# Side-chain changes in a minibinder against a rhodanese-like domain

The target is a rhodanese-like domain-containing protein from *Periweissella beninensis*.

Target sequence: MNMQKKYPSARKNINNNLTPQAIAQSIVSKNSPYFLIDIRKIPDEQHVKYIKSAHSIPRSELRALLPQFDKQKIYIICDWCAGSLASRKAIVTLLDAGLDAHELPGGVDVWYQMNLPTDS

Starting binder sequence: SKYLTKKQLQKLMRSQQLREVSEIVLEETGVDEMDISDEISDKFKMEAIKLMKAGLSPEEIAEKLSKKFFGN

Computed backbone of the complex, before any changes:
Amino acid sequence: MNMQKKYPSARKNINNNLTPQAIAQSIVSKNSPYFLIDIRKIPDEQHVKYIKSAHSIPRSELRALLPQFDKQKIYIICDWCAGSLASRKAIVTLLDAGLDAHELPGGVDVWYQMNLPTDS
Amino acid sequence: SKYLTKKQLQKLMRSQQLREVSEIVLEETGVDEMDISDEISDKFKMEAIKLMKAGLSPEEIAEKLSKKFFGN
Repeated sequence: MNMQKKYPSARKNINNNLTPQAIAQSIVSKNSPYFLIDIRKIPDEQHVKYIKSAHSIPRSELRALLPQFDKQKIYIICDWCAGSLASRKAIVTLLDAGLDAHELPGGVDVWYQMNLPTDS
Repeated sequence: SKYLTKKQLQKLMRSQQLREVSEIVLEETGVDEMDISDEISDKFKMEAIKLMKAGLSPEEIAEKLSKKFFGN
């Protein structure tokens, strides 16, 4: 069965209303509906900046943590770039669990280029 | 405030192209994305970006990657 046809929203993950700037503006507030998941697999010895408030959960670990996810949140999957197979797999995993999931447009790379909020 | 520079717009467009390549490959090969190992997913992404920088269209890239990674 073609998973793309089962989850049409996964194919249309970039939304004109869902931009890096809108997400950044939202996550600095106390009442943000967004929950950012950084799925990058970063070696322990490598020091990188993280998107502000993002939770570092490698893609392969998501399924085990699903019971802890709040269904009221809008999950934003962050990879080095958007459109990767890793991001797609993460979104399908969350959608299968009944969660609302989208990609961060442009990924972490665009976020950094736009100088949007980060944590080190 | 909501103004995007040329560089930011280019990187956003590359992400949209990567999504299009991935969708074409999966539709053409019938491969279940959940069956693709993380190692192959990473190599696929790296090769797709290389070919985008070389100027290939999403359709051309999808054809090359389908053959390289999935034998189609």

All structures here are computer models, and their binding effects are predicted rather than measured.

## 1. D to Q at position 32

Were the binder to take on D to Q at loop position 32, the predicted result would be a loss of binding. D32 has no lasting contact with the target, yet the variant cannot be placed reliably. The contacts do not explain this, and the starting design remains the parent.

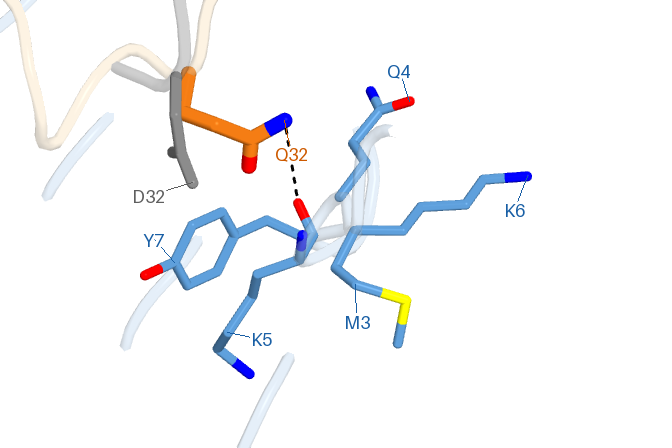
D to Q at binder position 32 near target M3, Q4, K5, K6 and Y7, with the old side chain gray, the new one orange and target residues blue. Only one of the repeated predictions is pictured each time, with dashes for its possible hydrogen bonds; the text counts only contacts that most of the models share.

## 2. K to D at position 45

With K to D introduced at position 45 in helix 2, predicted affinity rises sharply. K45 forms a salt bridge with target D79, whereas D45 lies against target S84 and L85 and hydrogen-bonds to the backbone of L85 and A86. A short carboxylate is well suited to accepting bonds from backbone amides, which probably outweighs the lost ion pair. Binder D38 and S41 also gain contacts with target R59, although binder E23 loses its salt bridge to target R88. This variant becomes the parent.

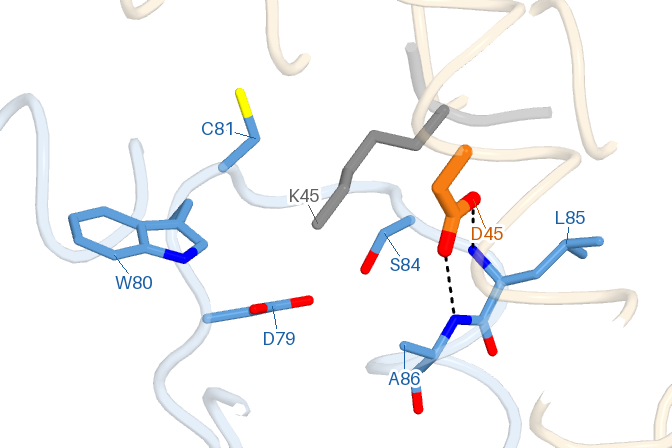
K to D at binder position 45, with target D79, S84, L85 and A86.

## 3. F to V at position 44

It seems from the model that F to V at position 44 in helix 2 is favorable to binding. Both side chains touch target L85, and binder D38 gains a backbone hydrogen bond to target R59. The smaller valine may let the helix settle more closely while preserving the nonpolar contact. The change is carried forward.

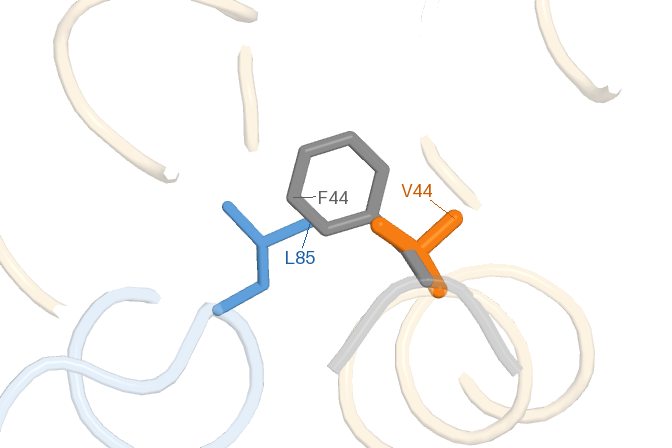
F to V at binder position 44, beside target L85.

## 4. I to V at position 36

In the variant with I to V at loop position 36, recognition of the target is predicted to be intact. Either residue hydrogen-bonds to target K89 through its own backbone, an interaction that should survive a slightly shorter side chain. The parent keeps I36.

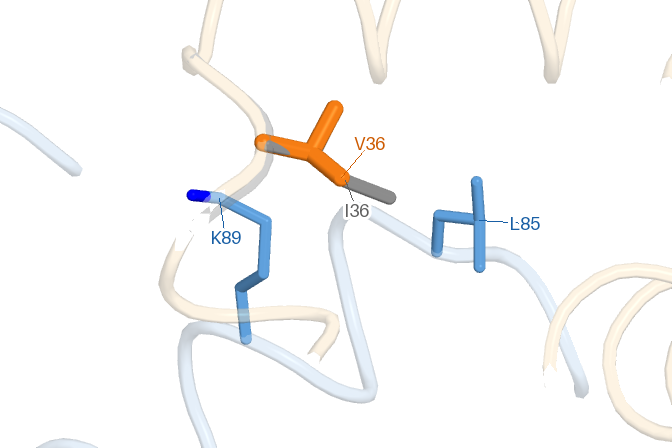
I to V at binder position 36, with target L85 and K89.

## 5. L to P at position 18

Were L to P made at position 18 in helix 1, the expected result would be a large loss of binding. L18 rests against target G83 and S84, while proline holds no lasting contact. The binder shifts, separating its Q8 from target Q113 and M114 and breaking the bond from its S15 to target A82. Proline lacks the amide hydrogen a helix needs, so distortion may compound the lost packing. The change is discarded.

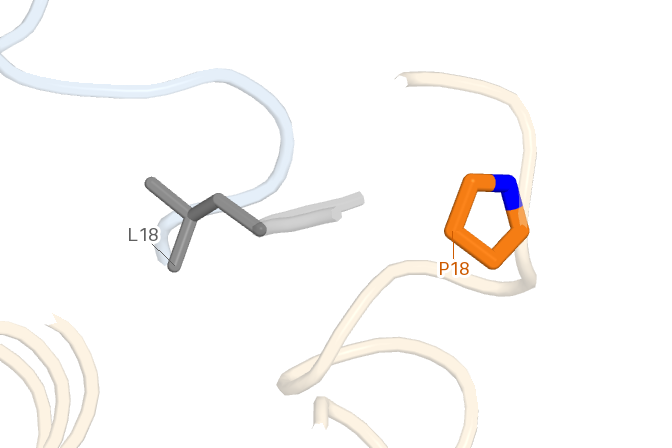
L to P at binder position 18, with the old binder laid onto the new pose and no target residue near enough to draw.

## 6. K to L at position 7 and R to F at position 19

With K to L at position 7 and R to F at position 19, both in helix 1, computed affinity falls. Position 7 touches target Q113 either way. F19 keeps contact with target G83 and reaches R11 and R88, but cannot reproduce the salt bridge from binder R19 to target E103. That loss is a plausible cause, though this round cannot separate the changes. Neither is kept.

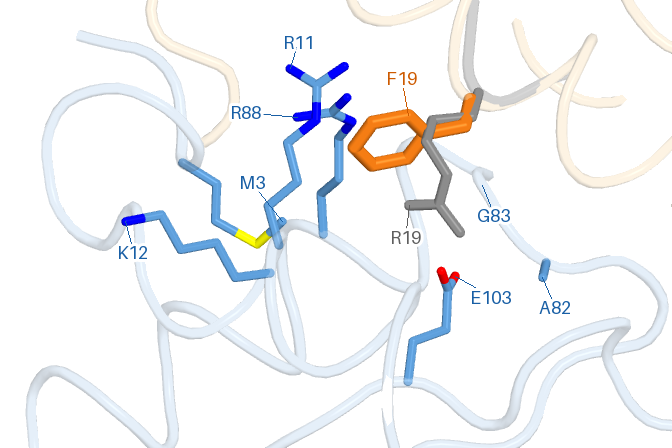
R to F at binder position 19, with target R11, G83, R88 and E103.

## 7. L to F at position 26

It seems that L to F at position 26 in helix 1 is strongly unfavorable to predicted binding. L26 lies against both L85 and R88 of the target, whereas F26 touches only L85. Binder S22 also loses its hydrogen bond to the backbone of target G83. The rigid ring probably fits this space less well than the branched leucine, which stays in the parent.

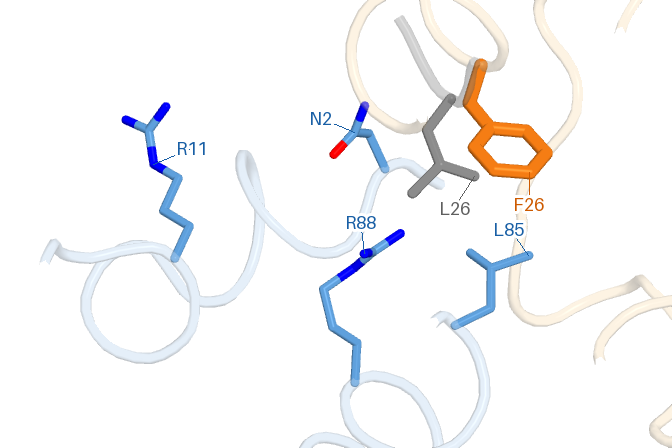
L to F at binder position 26, with target L85 and R88.

## 8. L to N at position 18 and D to V at position 45

In the variant with L to N at position 18 and D to V at position 45, modelled recognition is far poorer. No dependable arrangement of the complex emerges, so the new contacts are unknown. Asparagine makes a nonpolar site in helix 1 polar, and valine in helix 2 cannot supply the side-chain hydrogen bonds to target L85 and A86. Either could contribute, and both are dropped.

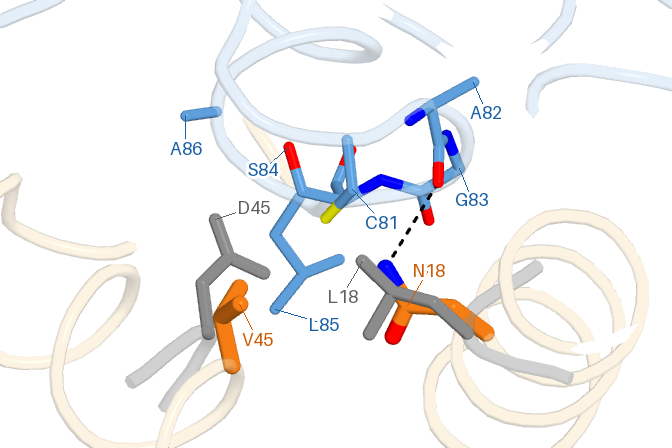
L to N at binder position 18 and D to V at position 45, with target G83, S84, L85 and A86.

## 9. L to D at position 12

Were the binder to adopt L to D at position 12 in helix 1, the prediction would be essentially no change in binding. L12 contacts target V110, while D12 only grazes G106 and V110. Tolerance of a short, charged replacement suggests that leucine contributes little here. The parent is retained.

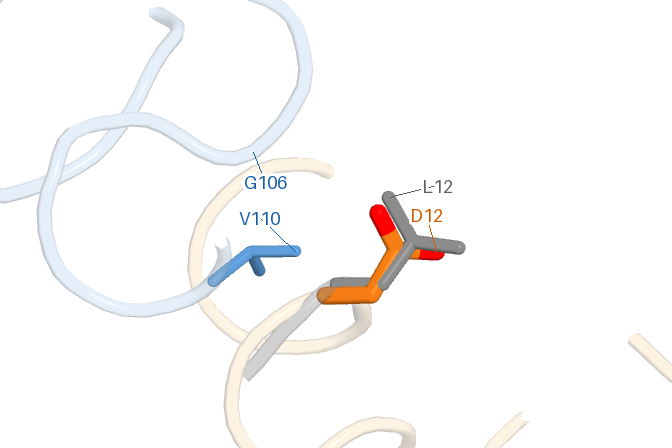
L to D at binder position 12, with target G106 and V110.

## 10. L to V at position 18 and S to V at position 37

With L to V at helical position 18 and S to V at loop position 37, predicted affinity falls steeply. The model finds no reliable placement for this variant. In the parent, S37 merely brushes target K89, while L18 covers target G83 and S84. Valine's shorter reach and weaker helix preference make position 18 the likelier cause, but neither change is tested alone. Both are discarded.

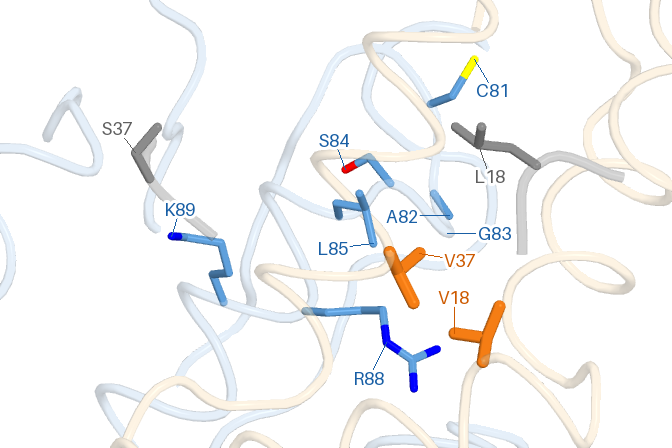
L to V at binder position 18 and S to V at position 37, laid onto the earlier design's pose, with target G83, S84 and K89.

## 11. K to R at position 11 and D to N at position 45

It seems that K to R at position 11, together with D to N at position 45, is very unfavorable to computed binding. In helix 1, R11 keeps contact with target Q113 and exchanges D109 for V110. In helix 2, N45 still touches target S84 but loses the backbone hydrogen bonds to L85 and A86. Although asparagine removes the like-charge pairing with target D79, it is a weaker acceptor than aspartate, which may explain the joint result. The parent keeps both original residues.

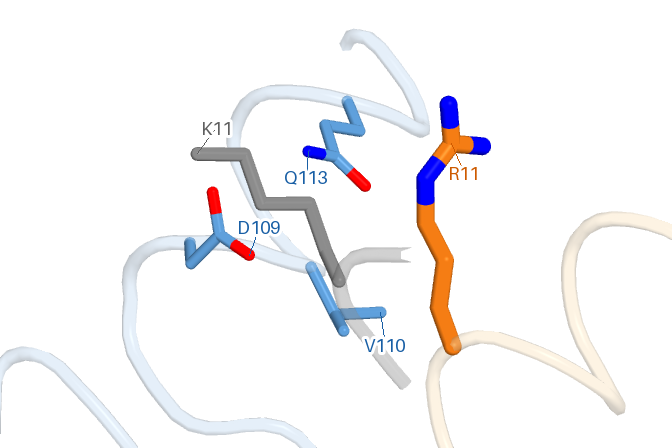
K to R at binder position 11, with target D109, V110 and Q113.

## 12. L to N at position 18

In the variant with L to N alone at position 18, predicted recognition is poorer. N18 touches target G83 and hydrogen-bonds to the backbone of A82, but loses S84. The new bond apparently does not repay the loss of leucine's nonpolar surface. The decline is milder than in round 8, suggesting that valine at position 45 adds harm there. L18 stays.

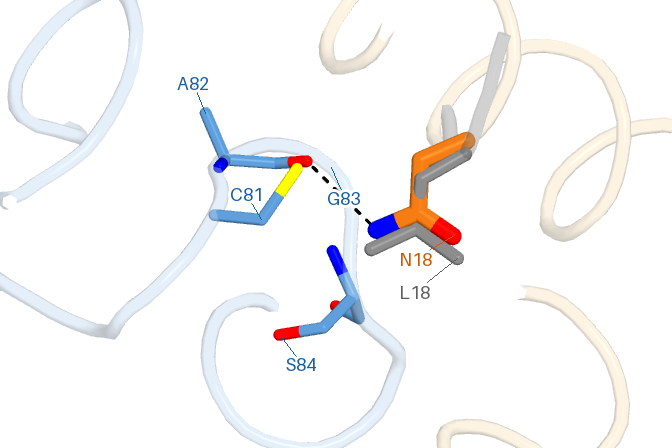
L to N at binder position 18, with target A82, G83 and S84.

## 13. K to G at position 11

Were K to G placed at position 11 in helix 1, binding would be expected to stay about the same. K11 lies against target D109 and Q113, whereas glycine only skims D109 and V110. Binder R14 gains a salt bridge to target D109, perhaps compensating. This tolerance points toward position 45 as the problem in round 11, without proving it. The change is not adopted.

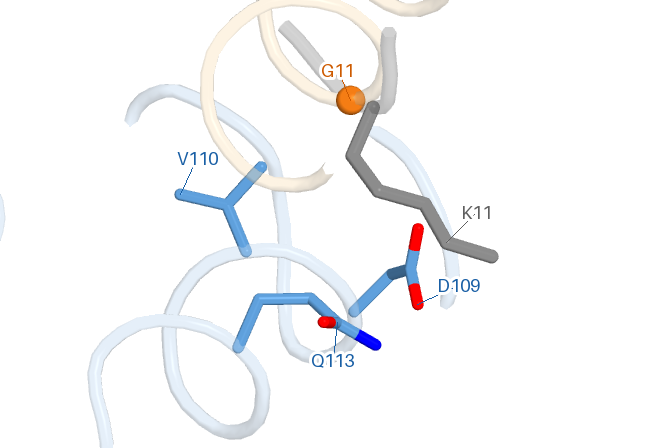
K to G at binder position 11, with target D109, V110 and Q113.

## 14. S to Q at position 15 and M to Q at position 34

With S to Q at position 15 and M to Q at position 34, modelled affinity drops greatly. In helix 1, S15 hydrogen-bonds to the backbone of target A82 and G106, and the longer Q15 keeps only the G106 bond. In the loop, Q34 preserves methionine's contact with target V92 and forms hydrogen bonds to K89 and T93. Binder S41 loses touch with target L85. A poor fit at position 15 is plausible, but the changes are not separated, and neither is kept.

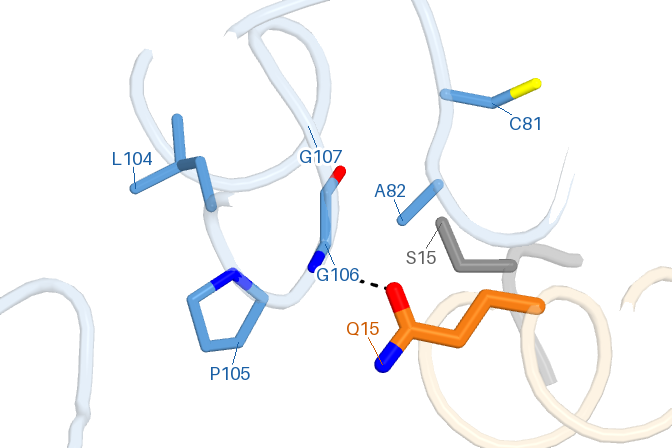
S to Q at binder position 15, with target A82, P105 and G106.

## 15. L to I at position 4

It seems that L to I at position 4, in the binder's N-terminal loop, is inconsequential for predicted binding. L4 has only a glancing contact with target M114, and I4 has none that persists. So peripheral a site probably has little to lose, and the parent stands.

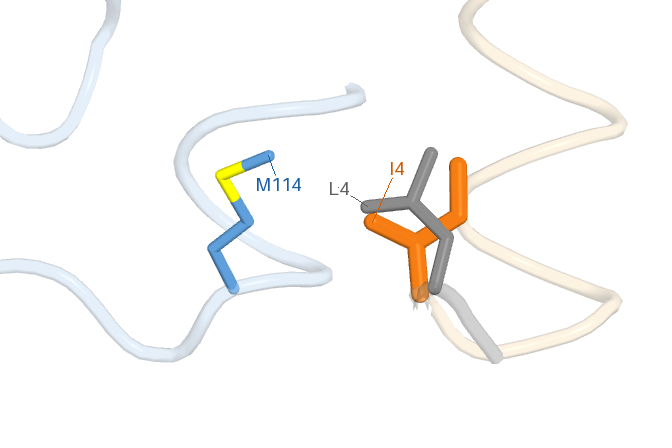
L to I at binder position 4, near target M114.

## 16. S to R at position 22

In the variant with S to R at position 22 in helix 1, computed recognition is poorer. Like serine, R22 bonds to the backbone of target G83 and touches L85, and it adds a hydrogen bond to S84 and a salt bridge to E103. However, it also brings a positive charge against target R88. Repulsion and crowding may outweigh the added contacts. The change is discarded.

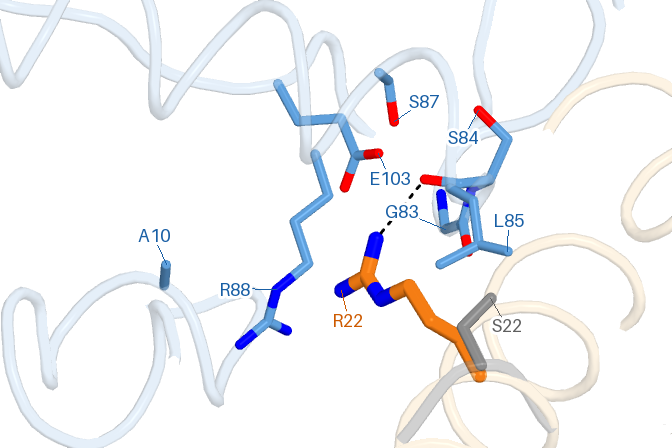
S to R at binder position 22, with target G83, S84, L85, R88 and E103.

## 17. R to Y at position 19

Were the binder to take on R to Y at position 19, the predicted result would be weaker binding. Y19 still touches target G83 and hydrogen-bonds to the backbone of target R11, but the salt bridge to E103 disappears. As in round 6, an aromatic ring appears to be an inadequate substitute for this charge pair. The parent keeps R19.

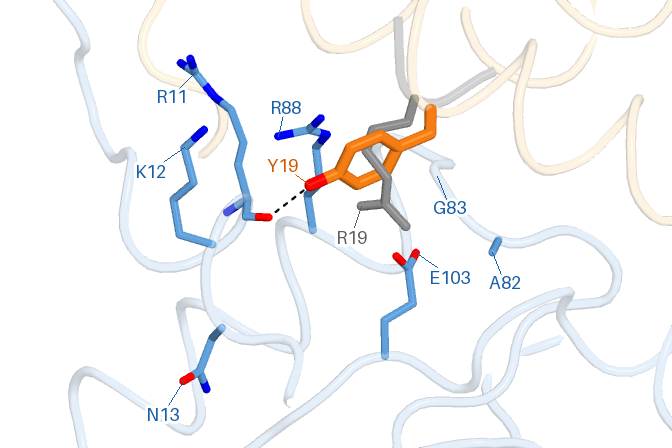
R to Y at binder position 19, with target R11, G83 and E103.

## 18. L to F at position 12 and S to V at position 22

With L to F at position 12 and S to V at position 22, both in helix 1, predicted affinity rises. Where L12 reaches only target V110, F12 spreads across P20, P105, G106, V110 and M114. V22 gives up the hydrogen bond to target G83 but stays against L85, which binder I36 now also touches. The ring may fill a hydrophobic patch that leucine and aspartate leave largely unused, and valine may suit L85, but neither can be credited alone. Both enter the parent.

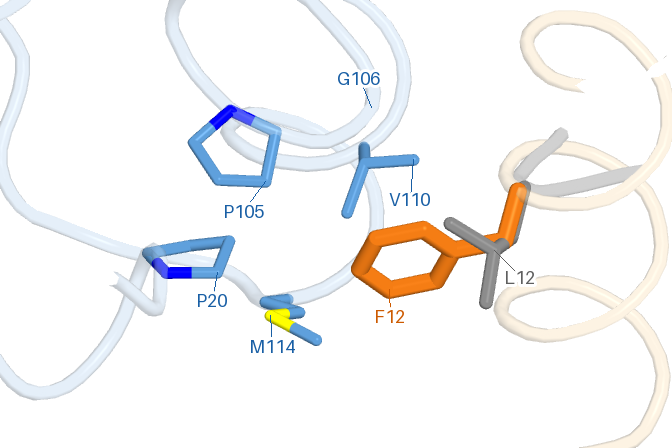
L to F at binder position 12, with target P20, P105, G106, V110 and M114.

## 19. M to E at position 34

It seems that M to E at loop position 34 makes little difference to modelled binding. E34 keeps contact with target V92, loses K89 and approaches the like-charged D96, while new contacts elsewhere, including binder E23 with target Q4, may compensate. Tolerance here makes position 15 the more likely cause in round 14. The parent keeps M34.

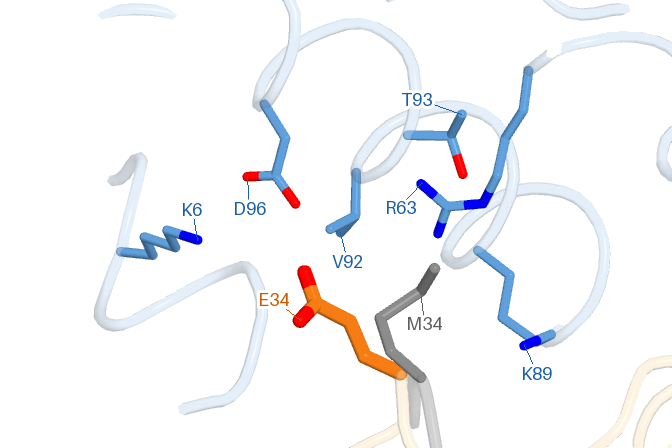
M to E at binder position 34, with target K89, V92 and D96.

## What the predictions favor

The best design comes from round 18 and combines L to F at position 12, S to V at position 22, F to V at position 44 and K to D at position 45. Its interface is modelled with confidence, and its predicted binding is far better than that of the starting design.

Final binder sequence: SKYLTKKQLQKFMRSQQLREVVEIVLEETGVDEMDISDEISDKVDMEAIKLMKAGLSPEEIAEKLSKKFFGN

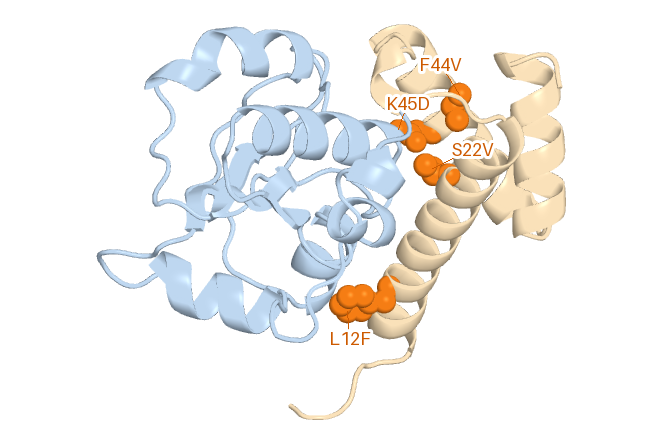
The final complex, with the target pale blue, the binder pale orange and side chains that differ from the start as orange spheres.

The predictions favor a binder that closely fits the target segment from A82 to A86. Aspartate at binder position 45 bonds to the backbone there, and appears worth having even beside target D79. Leucine at position 18 covers target G83 and S84, while leucine at 26 and valines at 22 and 44 gather around target L85. Phenylalanine at position 12, favored together with valine at 22, covers the patch around target P105 and V110.

Among the other polar contacts, the models support arginine at binder position 19 for target E103 and, less directly, serine at 15 for the backbone of target A82 and G106. Binder E33, D38 and D42 form salt bridges with the target's basic R88, K89, R59 and K41, although these are not tested individually. Binder positions 4, 11, 34 and 36 each tolerate at least one replacement.

The models disfavor proline or asparagine at binder position 18, aromatic rings at 19 and 26, arginine at 22 and glutamine at 32, and every variant that replaces D45 fares much worse. For this target, they reward a close fit in size and charge more consistently than additional contacts.